User: The target is shikimate kinase from Gammaproteobacteria.

Target sequence: MKRILIFGNSGSGKSTFAKYLSESENLAHLDLDTLAWKPITPPEREDINVSFEAIKHFTDNNEEWVIEGCYTDLLTLLETQATEIVFMNLSIEDCIKNAKARPWEPHKYESKQAQDDNLSMLIEWIAQYTERKDTFSYDAHQTFYDRFNGAKKMLTSNEVLK

Starting binder: MKRLTKKERKKMKRMAKKMLKLAIKVFEFTGDEKYADLLTELKSMLDEVDEIKDDEENDKELRKAYKKLVIYLAYALAH

The predicted pose of the binder on its target:
């Protein structure tokens, strides 16, 4: 039985690794980004009970799965169902390197400079991971990892994705 | 809610300023008019953050503002 949670910083390769496992292990894939937010402005987190109902619909219809995201509050809802957790615990430097490696997206940015400006903002957010203590932070992810009693892996590089 | 020490308050104000500047850049970058009121609010907060006085009510408001900024940035940069 494979029910896998993947979490970590922006730029750590969560989605890539989740897609790899989904394809190689024939697992249904859920990205928590798709159900974590209310459709309003300014941004607000979705009610956790509403998010849980969406997660439950997914897990009721898929016996084996990989779920990925940075939301420790949502990951905690799955703690008792998960058979394995994977903490993509890359260094800040490697997360930044991954962010820098993304190709130019002319359909999204009007110039290379505009993409570079967006990247600098993303780099600053990536760097804050170890300074904060919120649901998205290193401290939250490490605490969740430490208390999990099932099978767990900590990856410090993207070597398995190559 | 526990009062912030002088050192903790100074650190939180410094981080709030960094996050305010980043949030303003991020939402301005979108060019989306739906964020106009949010941008006005963020710029007002940035102008006022250094003048927050040391008392219990302002500590609570600083913590609330900091949490809100984390949410705004997580949305804008995680997507």
């Amino acid at each position: 039985m494979k029910r896998i949670l993947i979490f970590g910083n922006s730029g750590s390769g969560k989605s890539t690794f989740a897609k790899y496992l989904s394809e190689s292990e024939n697992l249904a894939h859920l990205d928590l980004d798709t159900l974590a937010w209310k459709p309003i402005t300014p941004p607000e987190r979705e009610d956790i009970n509403v998010s849980f109902e969406a997660i439950k619909h997914f897990t009721d219809n898929n016996e084996e799965w990989v779920i990925e995201g940075c939301y420790t509050d949502l990951l905690t809802l799955l703690e008792t169902q998960a058979t394995e957790i994977v903490f993509m615990n890359l260094s800040i430097e490697d997360c930044i390197k991954n962010a820098k490696a993304r190709p130019w997206e002319p359909h999204k940015y009007e110039s290379k400079q505009a993409q570079d400006d967006n990247l600098s903002m993303l780099i600053e957010w990536i760097a804050q991971y170890t300074e904060r203590k919120d649901t998205f932070s290193y401290d939250a992810h490490q605490t969740f990892y430490d208390r999990f009693n099932g099978a767990k892996k900590m990856l410090t590089s993207n070597e398995v994705l190559k | 809610m526990k009062r912030l020490t002088k050192k903790e308050r100074k650190k939180m104000k410094r981080m709030a300023k960094k996050m305010l500047k980043l949030a303003i850049k991020v939402f301005e970058f979108t060019g989306d008019e739906k964020y106009a009121d949010l941008l006005t609010e963020l710029k007002s907060m940035l102008d006022e953050v250094d003048e927050i006085k040391d008392d219990e009510e302002n500590d609570k408001e600083l913590r609330k503002a900091y949490k809100k900024l984390v949410i705004y940035l997580a949305y804008a940069l995680a997507h």

Model: Every structure and outcome here is a computed prediction, with no experiment to confirm it.

User: Binder Phe27, in helix 1, rests against target Pro43. Is binding better after Phe27→Ile, or not?

Model: Not better; it is predicted to be about unchanged. Isoleucine has no steady contact with the target, which suggests that the ring's contact with the proline adds little. Phenylalanine stays.

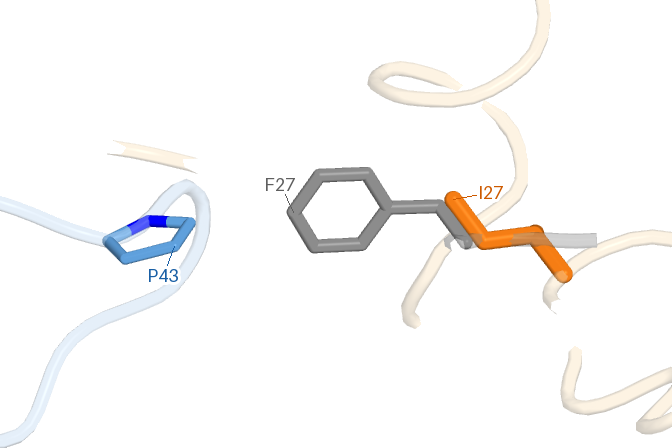
Phe27→Ile beside target Pro43, with the old side chain in gray, the new one in orange and the target in blue. These views use one predicted model apiece and draw its polar contacts as dashes; a bond that most other predictions lack is treated as absent in the text.

User: Binder Tyr66, in helix 3, only grazes target Arg132. Would Tyr66→Asp make the binder better?

Model: Probably not; it looks far worse. The binder can no longer be placed on the target with confidence. Such a faint original contact doesn't explain this, though aspartate may destabilize the helix.

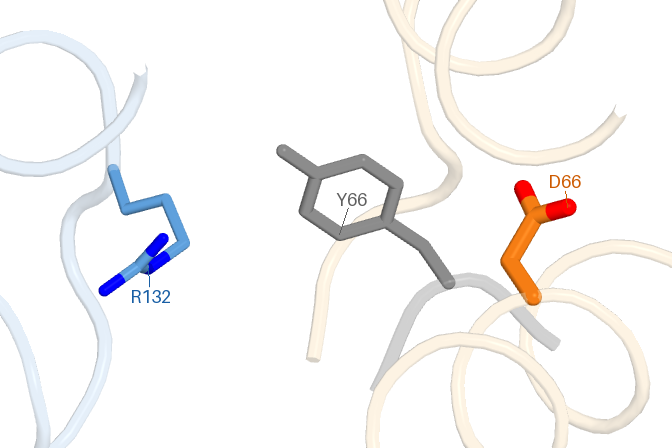
Tyr66→Asp, shown with target Arg132.

User: Binder Ala74, in helix 3, sits against target Trp37, Trp125 and Phe136. How would binding shift with Ala74→Trp?

Model: It is predicted to weaken greatly. Tryptophan keeps those partners, reaches target Cys70 and hydrogen-bonds to target Tyr71, but binder Val26, Phe29 and Tyr35 lose contacts. Alanine probably fits closely among the aromatic rings, where extra bulk disturbs the surrounding interface.

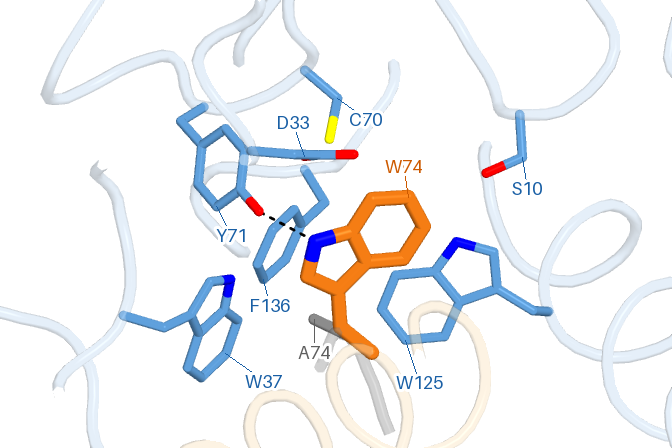
Ala74→Trp among target Trp37, Cys70, Tyr71, Trp125 and Phe136.

User: Binder Leu22, in helix 1, lies against target Met121 and Glu124. Is binding better after Leu22→Ile?

Model: Not better; the prediction is about the same. Isoleucine touches the same residues, so this surface seems to accept either hydrophobic shape. Leucine stays.

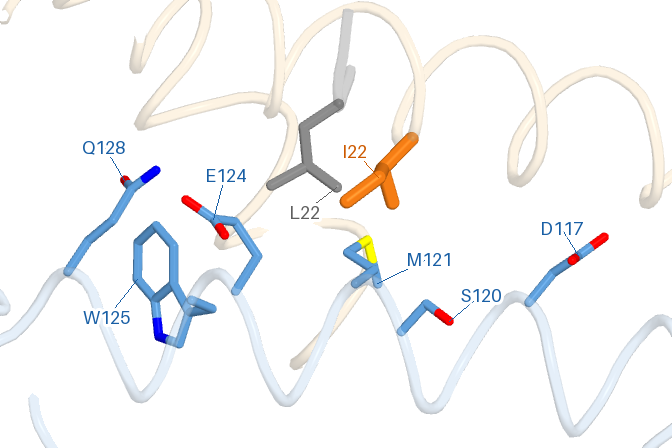
Leu22→Ile near target Met121, Glu124 and Trp125.

User: Binder Lys25, in helix 1, also touches target Met121. Would Lys25→Met improve the binder?

Model: Probably not; it looks unchanged. Methionine meets target Asp117 instead, apparently an even trade, and the substitution is not kept.

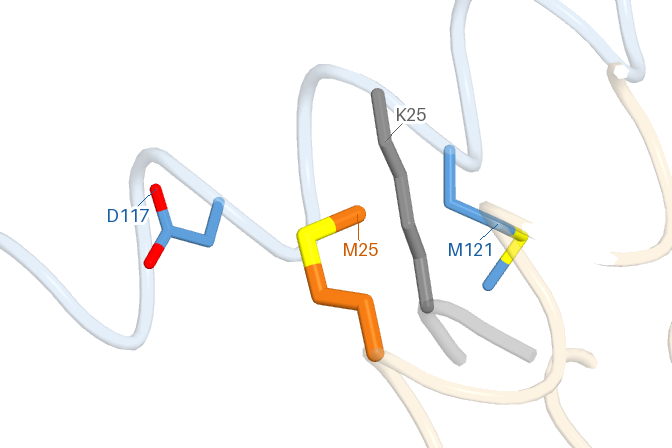
Lys25→Met with target Asp117 and Met121.

User: Binder Tyr75, in helix 3, contacts target Trp37 and Pro43. How would binding shift if the binder took on Tyr75→Leu?

Model: It is expected to weaken sharply. No reliable bound arrangement emerges, so there are no new contacts to read. Leucine may be a poor replacement for a flat ring against tryptophan and proline.

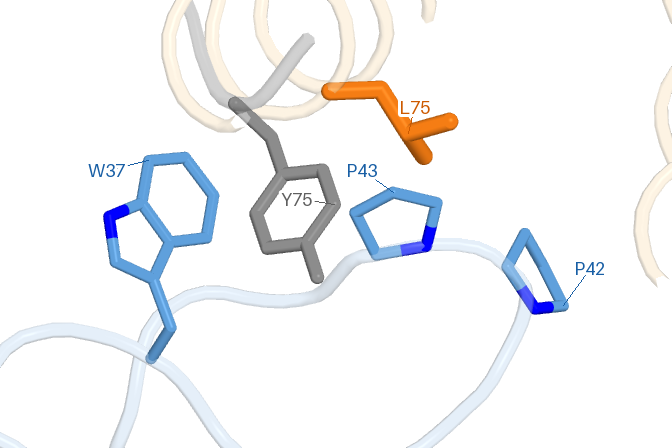
Tyr75→Leu, overlaid on the earlier design's pose, with target Trp37, Pro42 and Pro43.

User: At that same site against target Trp37 and Pro43, is binding better after Tyr75→Ile?

Model: No, it is predicted to be far worse. Isoleucine still touches both, and salt bridges appear elsewhere, although binder His79 loses target Trp37. Hydrophobic contact alone seems not to replace what tyrosine supplies.

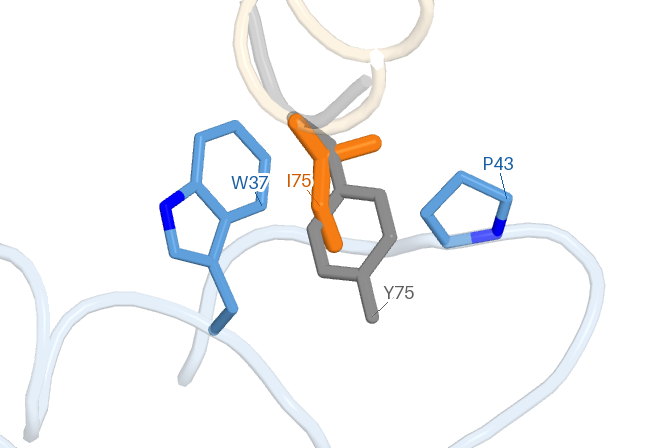
Tyr75→Ile beside target Trp37 and Pro43.

User: Binder Lys18, in helix 1, just brushes target Glu124. Would Lys18→Arg make the binder better?

Model: Probably, yes, and this variant replaces the starting binder as the best design so far. Arginine forms salt bridges with target Glu124 and Glu131, and new contacts elsewhere include binder Ala78 against target Trp125. The charge is the same, so the likely advantage is arginine's longer reach and broad guanidinium group, which can span both glutamates.

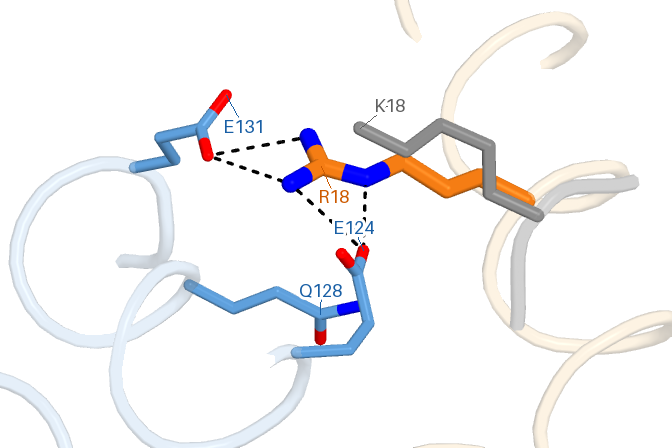
Lys18→Arg with target Glu124, Gln128 and Glu131.

User: Binder Val70, in helix 3, meets Asp134 and Phe136 in a target loop. How would binding shift with Val70→Leu?

Model: It is predicted to weaken. Leucine additionally reaches target Trp125 and Arg132, but binder Ala78 loses target Trp125 and binder His79 loses target Asp33. The longer side chain may nudge the end of the helix away.

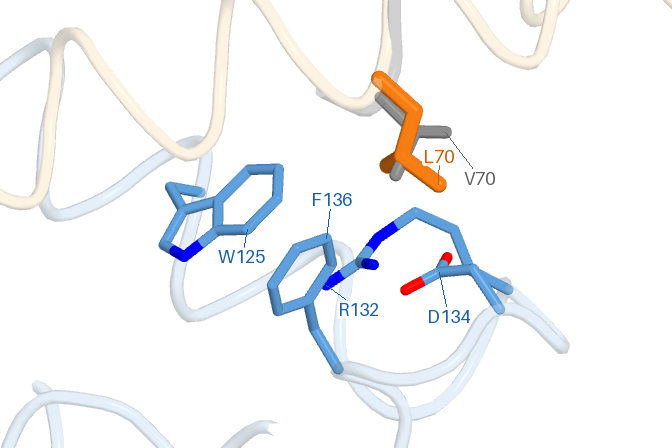
Val70→Leu among target Trp125, Arg132, Asp134 and Phe136.

User: Binder Leu77, in helix 3, leans on target Met121 and Trp125. Is binding better after Leu77→Lys, or not?

Model: Not better; modelled binding is about level. Lysine keeps target Trp125 and trades Met121 for Ser10, its hydrocarbon stem perhaps doing part of leucine's job. Leucine stays.

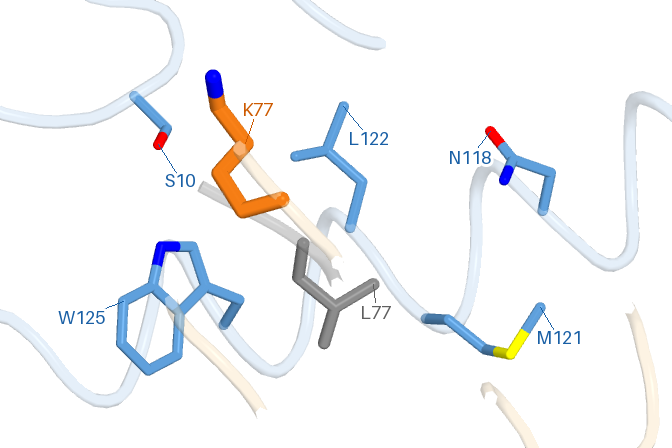
Leu77→Lys near target Ser10, Met121 and Trp125.

User: Binder Phe29, in helix 1, covers target Ala114, Asn118 and Met121. Would Phe29→His make a better binder?

Model: Probably not; it looks much the same. Histidine still touches target Ala114 and Met121 and hydrogen-bonds to that alanine's backbone, which may offset the smaller ring. It is not carried forward.

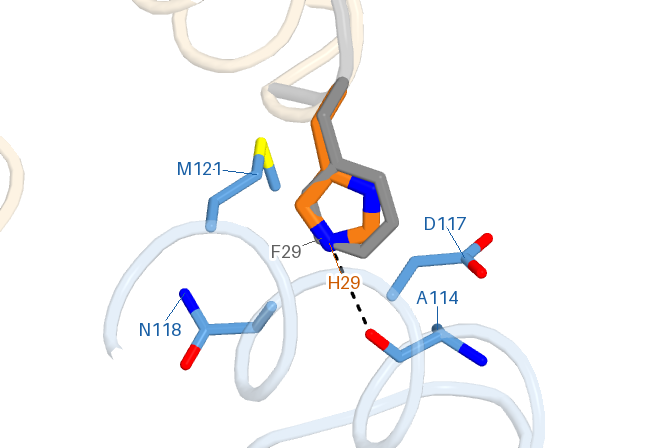
Phe29→His with target Ala114, Asp117, Asn118 and Met121.

User: Binder Val70 still sits against target Asp134 and Phe136. How would binding respond to Val70→Thr?

Model: It is predicted to strengthen, making this the best design so far. Threonine keeps both partners, while binder Tyr66 gains a hydrogen bond to the backbone of target Lys133 and binder Met15 reaches target Glu131. A valine-sized side chain with a hydroxyl probably suits this partly charged loop without crowding it.

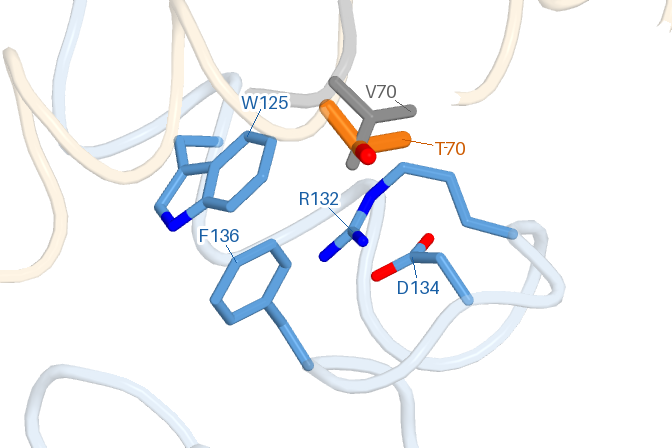
Val70→Thr among target Trp125, Arg132, Asp134 and Phe136.

User: Back at binder Tyr75, against target Trp37 and Pro43, is binding better after Tyr75→Trp?

Model: No, the prediction is far worse. Tryptophan touches the same residues, so the contacts don't explain the drop. Together with leucine and isoleucine, it suggests that the site depends on tyrosine's particular shape or hydroxyl.

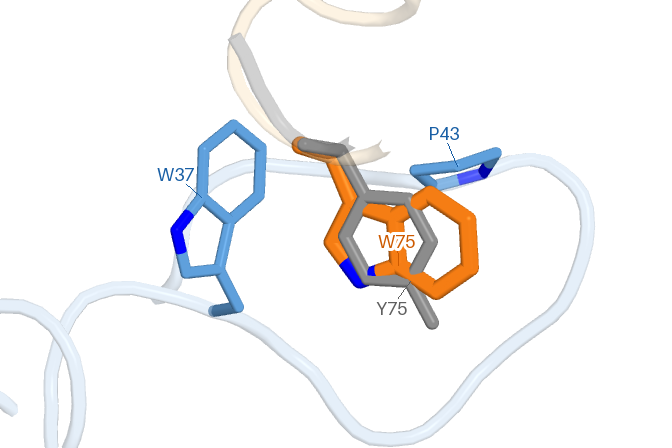
Tyr75→Trp beside target Trp37 and Pro43.

User: Binder Lys11, in helix 1, makes no lasting contact with the target. Would Lys11→Glu make the binder better?

Model: Probably, yes, and it joins the best design so far. Glutamate only skims target Glu131, and binder His79 loses target Asp33, so the contacts offer no clear explanation. One possibility is that a negative charge eases repulsion within this lysine- and arginine-rich binder helix.

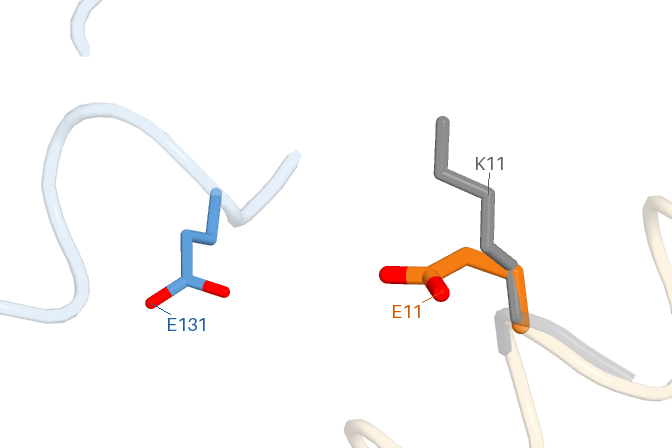
Lys11→Glu, shown with target Glu131.

User: Binder Leu73, in helix 3, presses on target Trp125. How would binding shift with Leu73→Tyr?

Model: It is expected to weaken greatly. Tyrosine touches target Met121 as well as Trp125, but binder Leu22 loses its hold on both. The larger ring probably displaces a neighbor that already fits well.

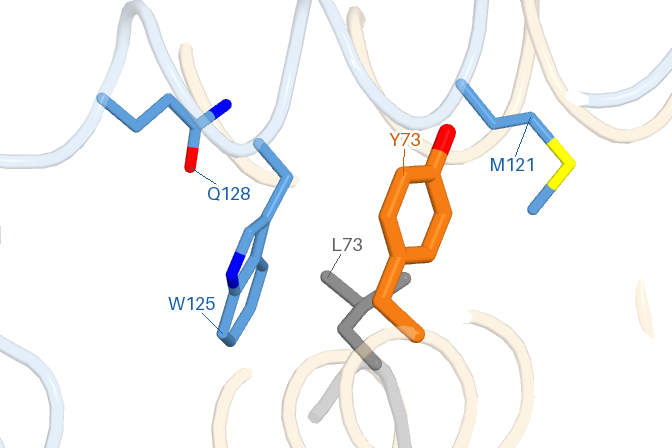
Leu73→Tyr near target Met121, Trp125 and Gln128.

User: Binder Lys34, in helix 2, rests on target Thr41. Is binding better after Lys34→Gly?

Model: Not better; it is predicted to stay about the same. Glycine hardly reaches the threonine, suggesting that this contact matters little. Lysine stays.

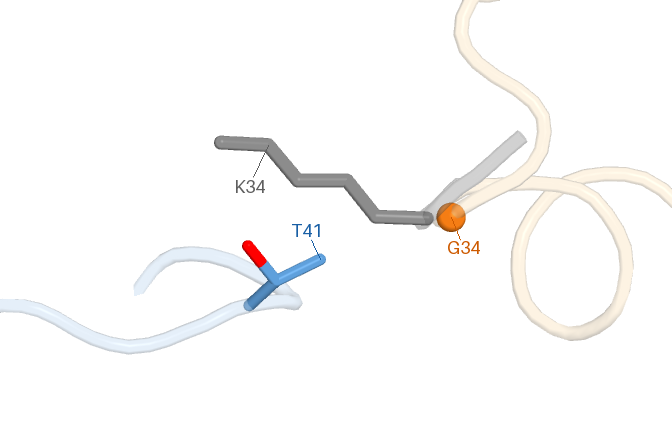
Lys34→Gly beside target Thr41.

User: Binder Thr70 contacts target Asp134 and Phe136. Would Thr70→Phe improve the binder?

Model: Probably not; it looks far worse. The ring meets target Trp125, Gln128 and Arg132 instead, the binder shifts, and its Arg18 loses the salt bridge to target Glu131. As with leucine here, the side chain seems too large.

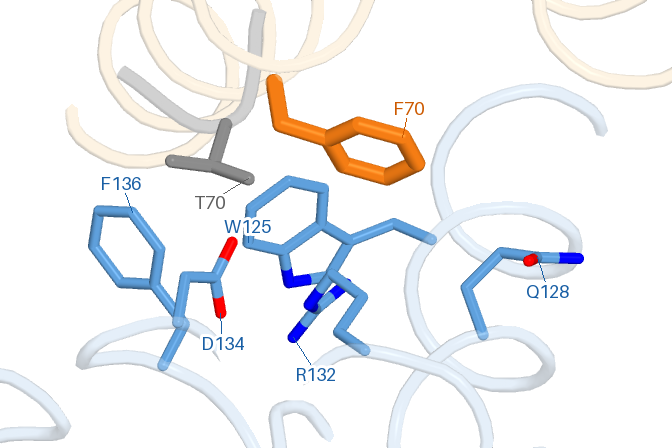
Thr70→Phe among target Trp125, Gln128, Arg132, Asp134 and Phe136.

User: Binder Phe29 now touches target Ala114, Asp117, Asn118 and Met121. How would binding shift with Phe29→Tyr?

Model: It is predicted to shift little, if at all. Tyrosine hydrogen-bonds to target Asp117 and keeps Met121, but leaves Ala114 and Asn118. As with histidine, a polar bond may balance lost packing. Phenylalanine stays.

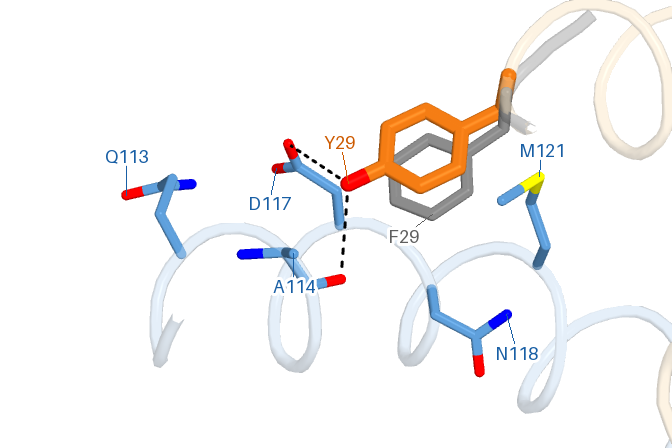
Phe29→Tyr with target Ala114, Asp117, Asn118 and Met121.

User: Which design is best overall?

Model: The variant carrying Lys11→Glu/Lys18→Arg/Val70→Thr. It is predicted to be far better than the starting binder, and its interface is modelled with confidence.

Its sequence: MKRLTKKERKEMKRMAKRMLKLAIKVFEFTGDEKYADLLTELKSMLDEVDEIKDDEENDKELRKAYKKLTIYLAYALAH

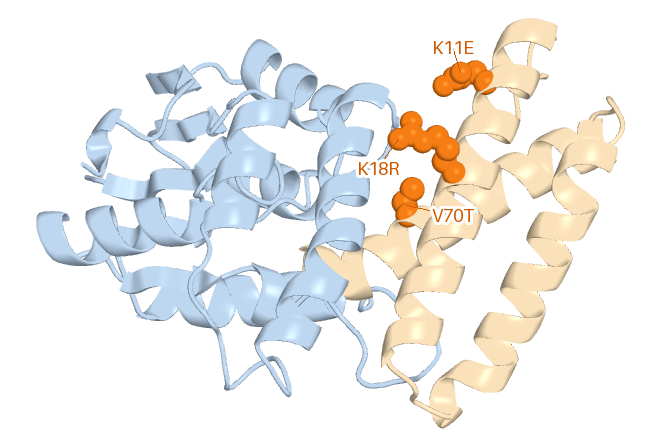
The whole complex, with the target in pale blue, the binder in pale orange and the side chains that differ from the start as orange spheres.

User: What does this target want from a binder?

Model: The predictions favor a close fit between binder helix 3 and target Trp37, Trp125 and Phe136. On the binder, that means a small alanine at 74, leucine at 73, tyrosine at 75 and a compact, polar threonine at 70. Binder Tyr66 is also worth keeping beside the target's Lys133 loop.

In binder helix 1, they favor arginine at 18 to bridge target Glu124 and Glu131, and glutamate over lysine at 11, for less certain reasons. Binder positions 22, 25, 27, 29, 34 and 77 tolerate the substitutions tried without gaining from them.

They argue against added bulk at binder positions 70, 73 and 74, aspartate at 66, and leucine, isoleucine or tryptophan at 75. On this surface, a side chain that touches more of the target can still make a worse design, probably by unsettling its neighbors.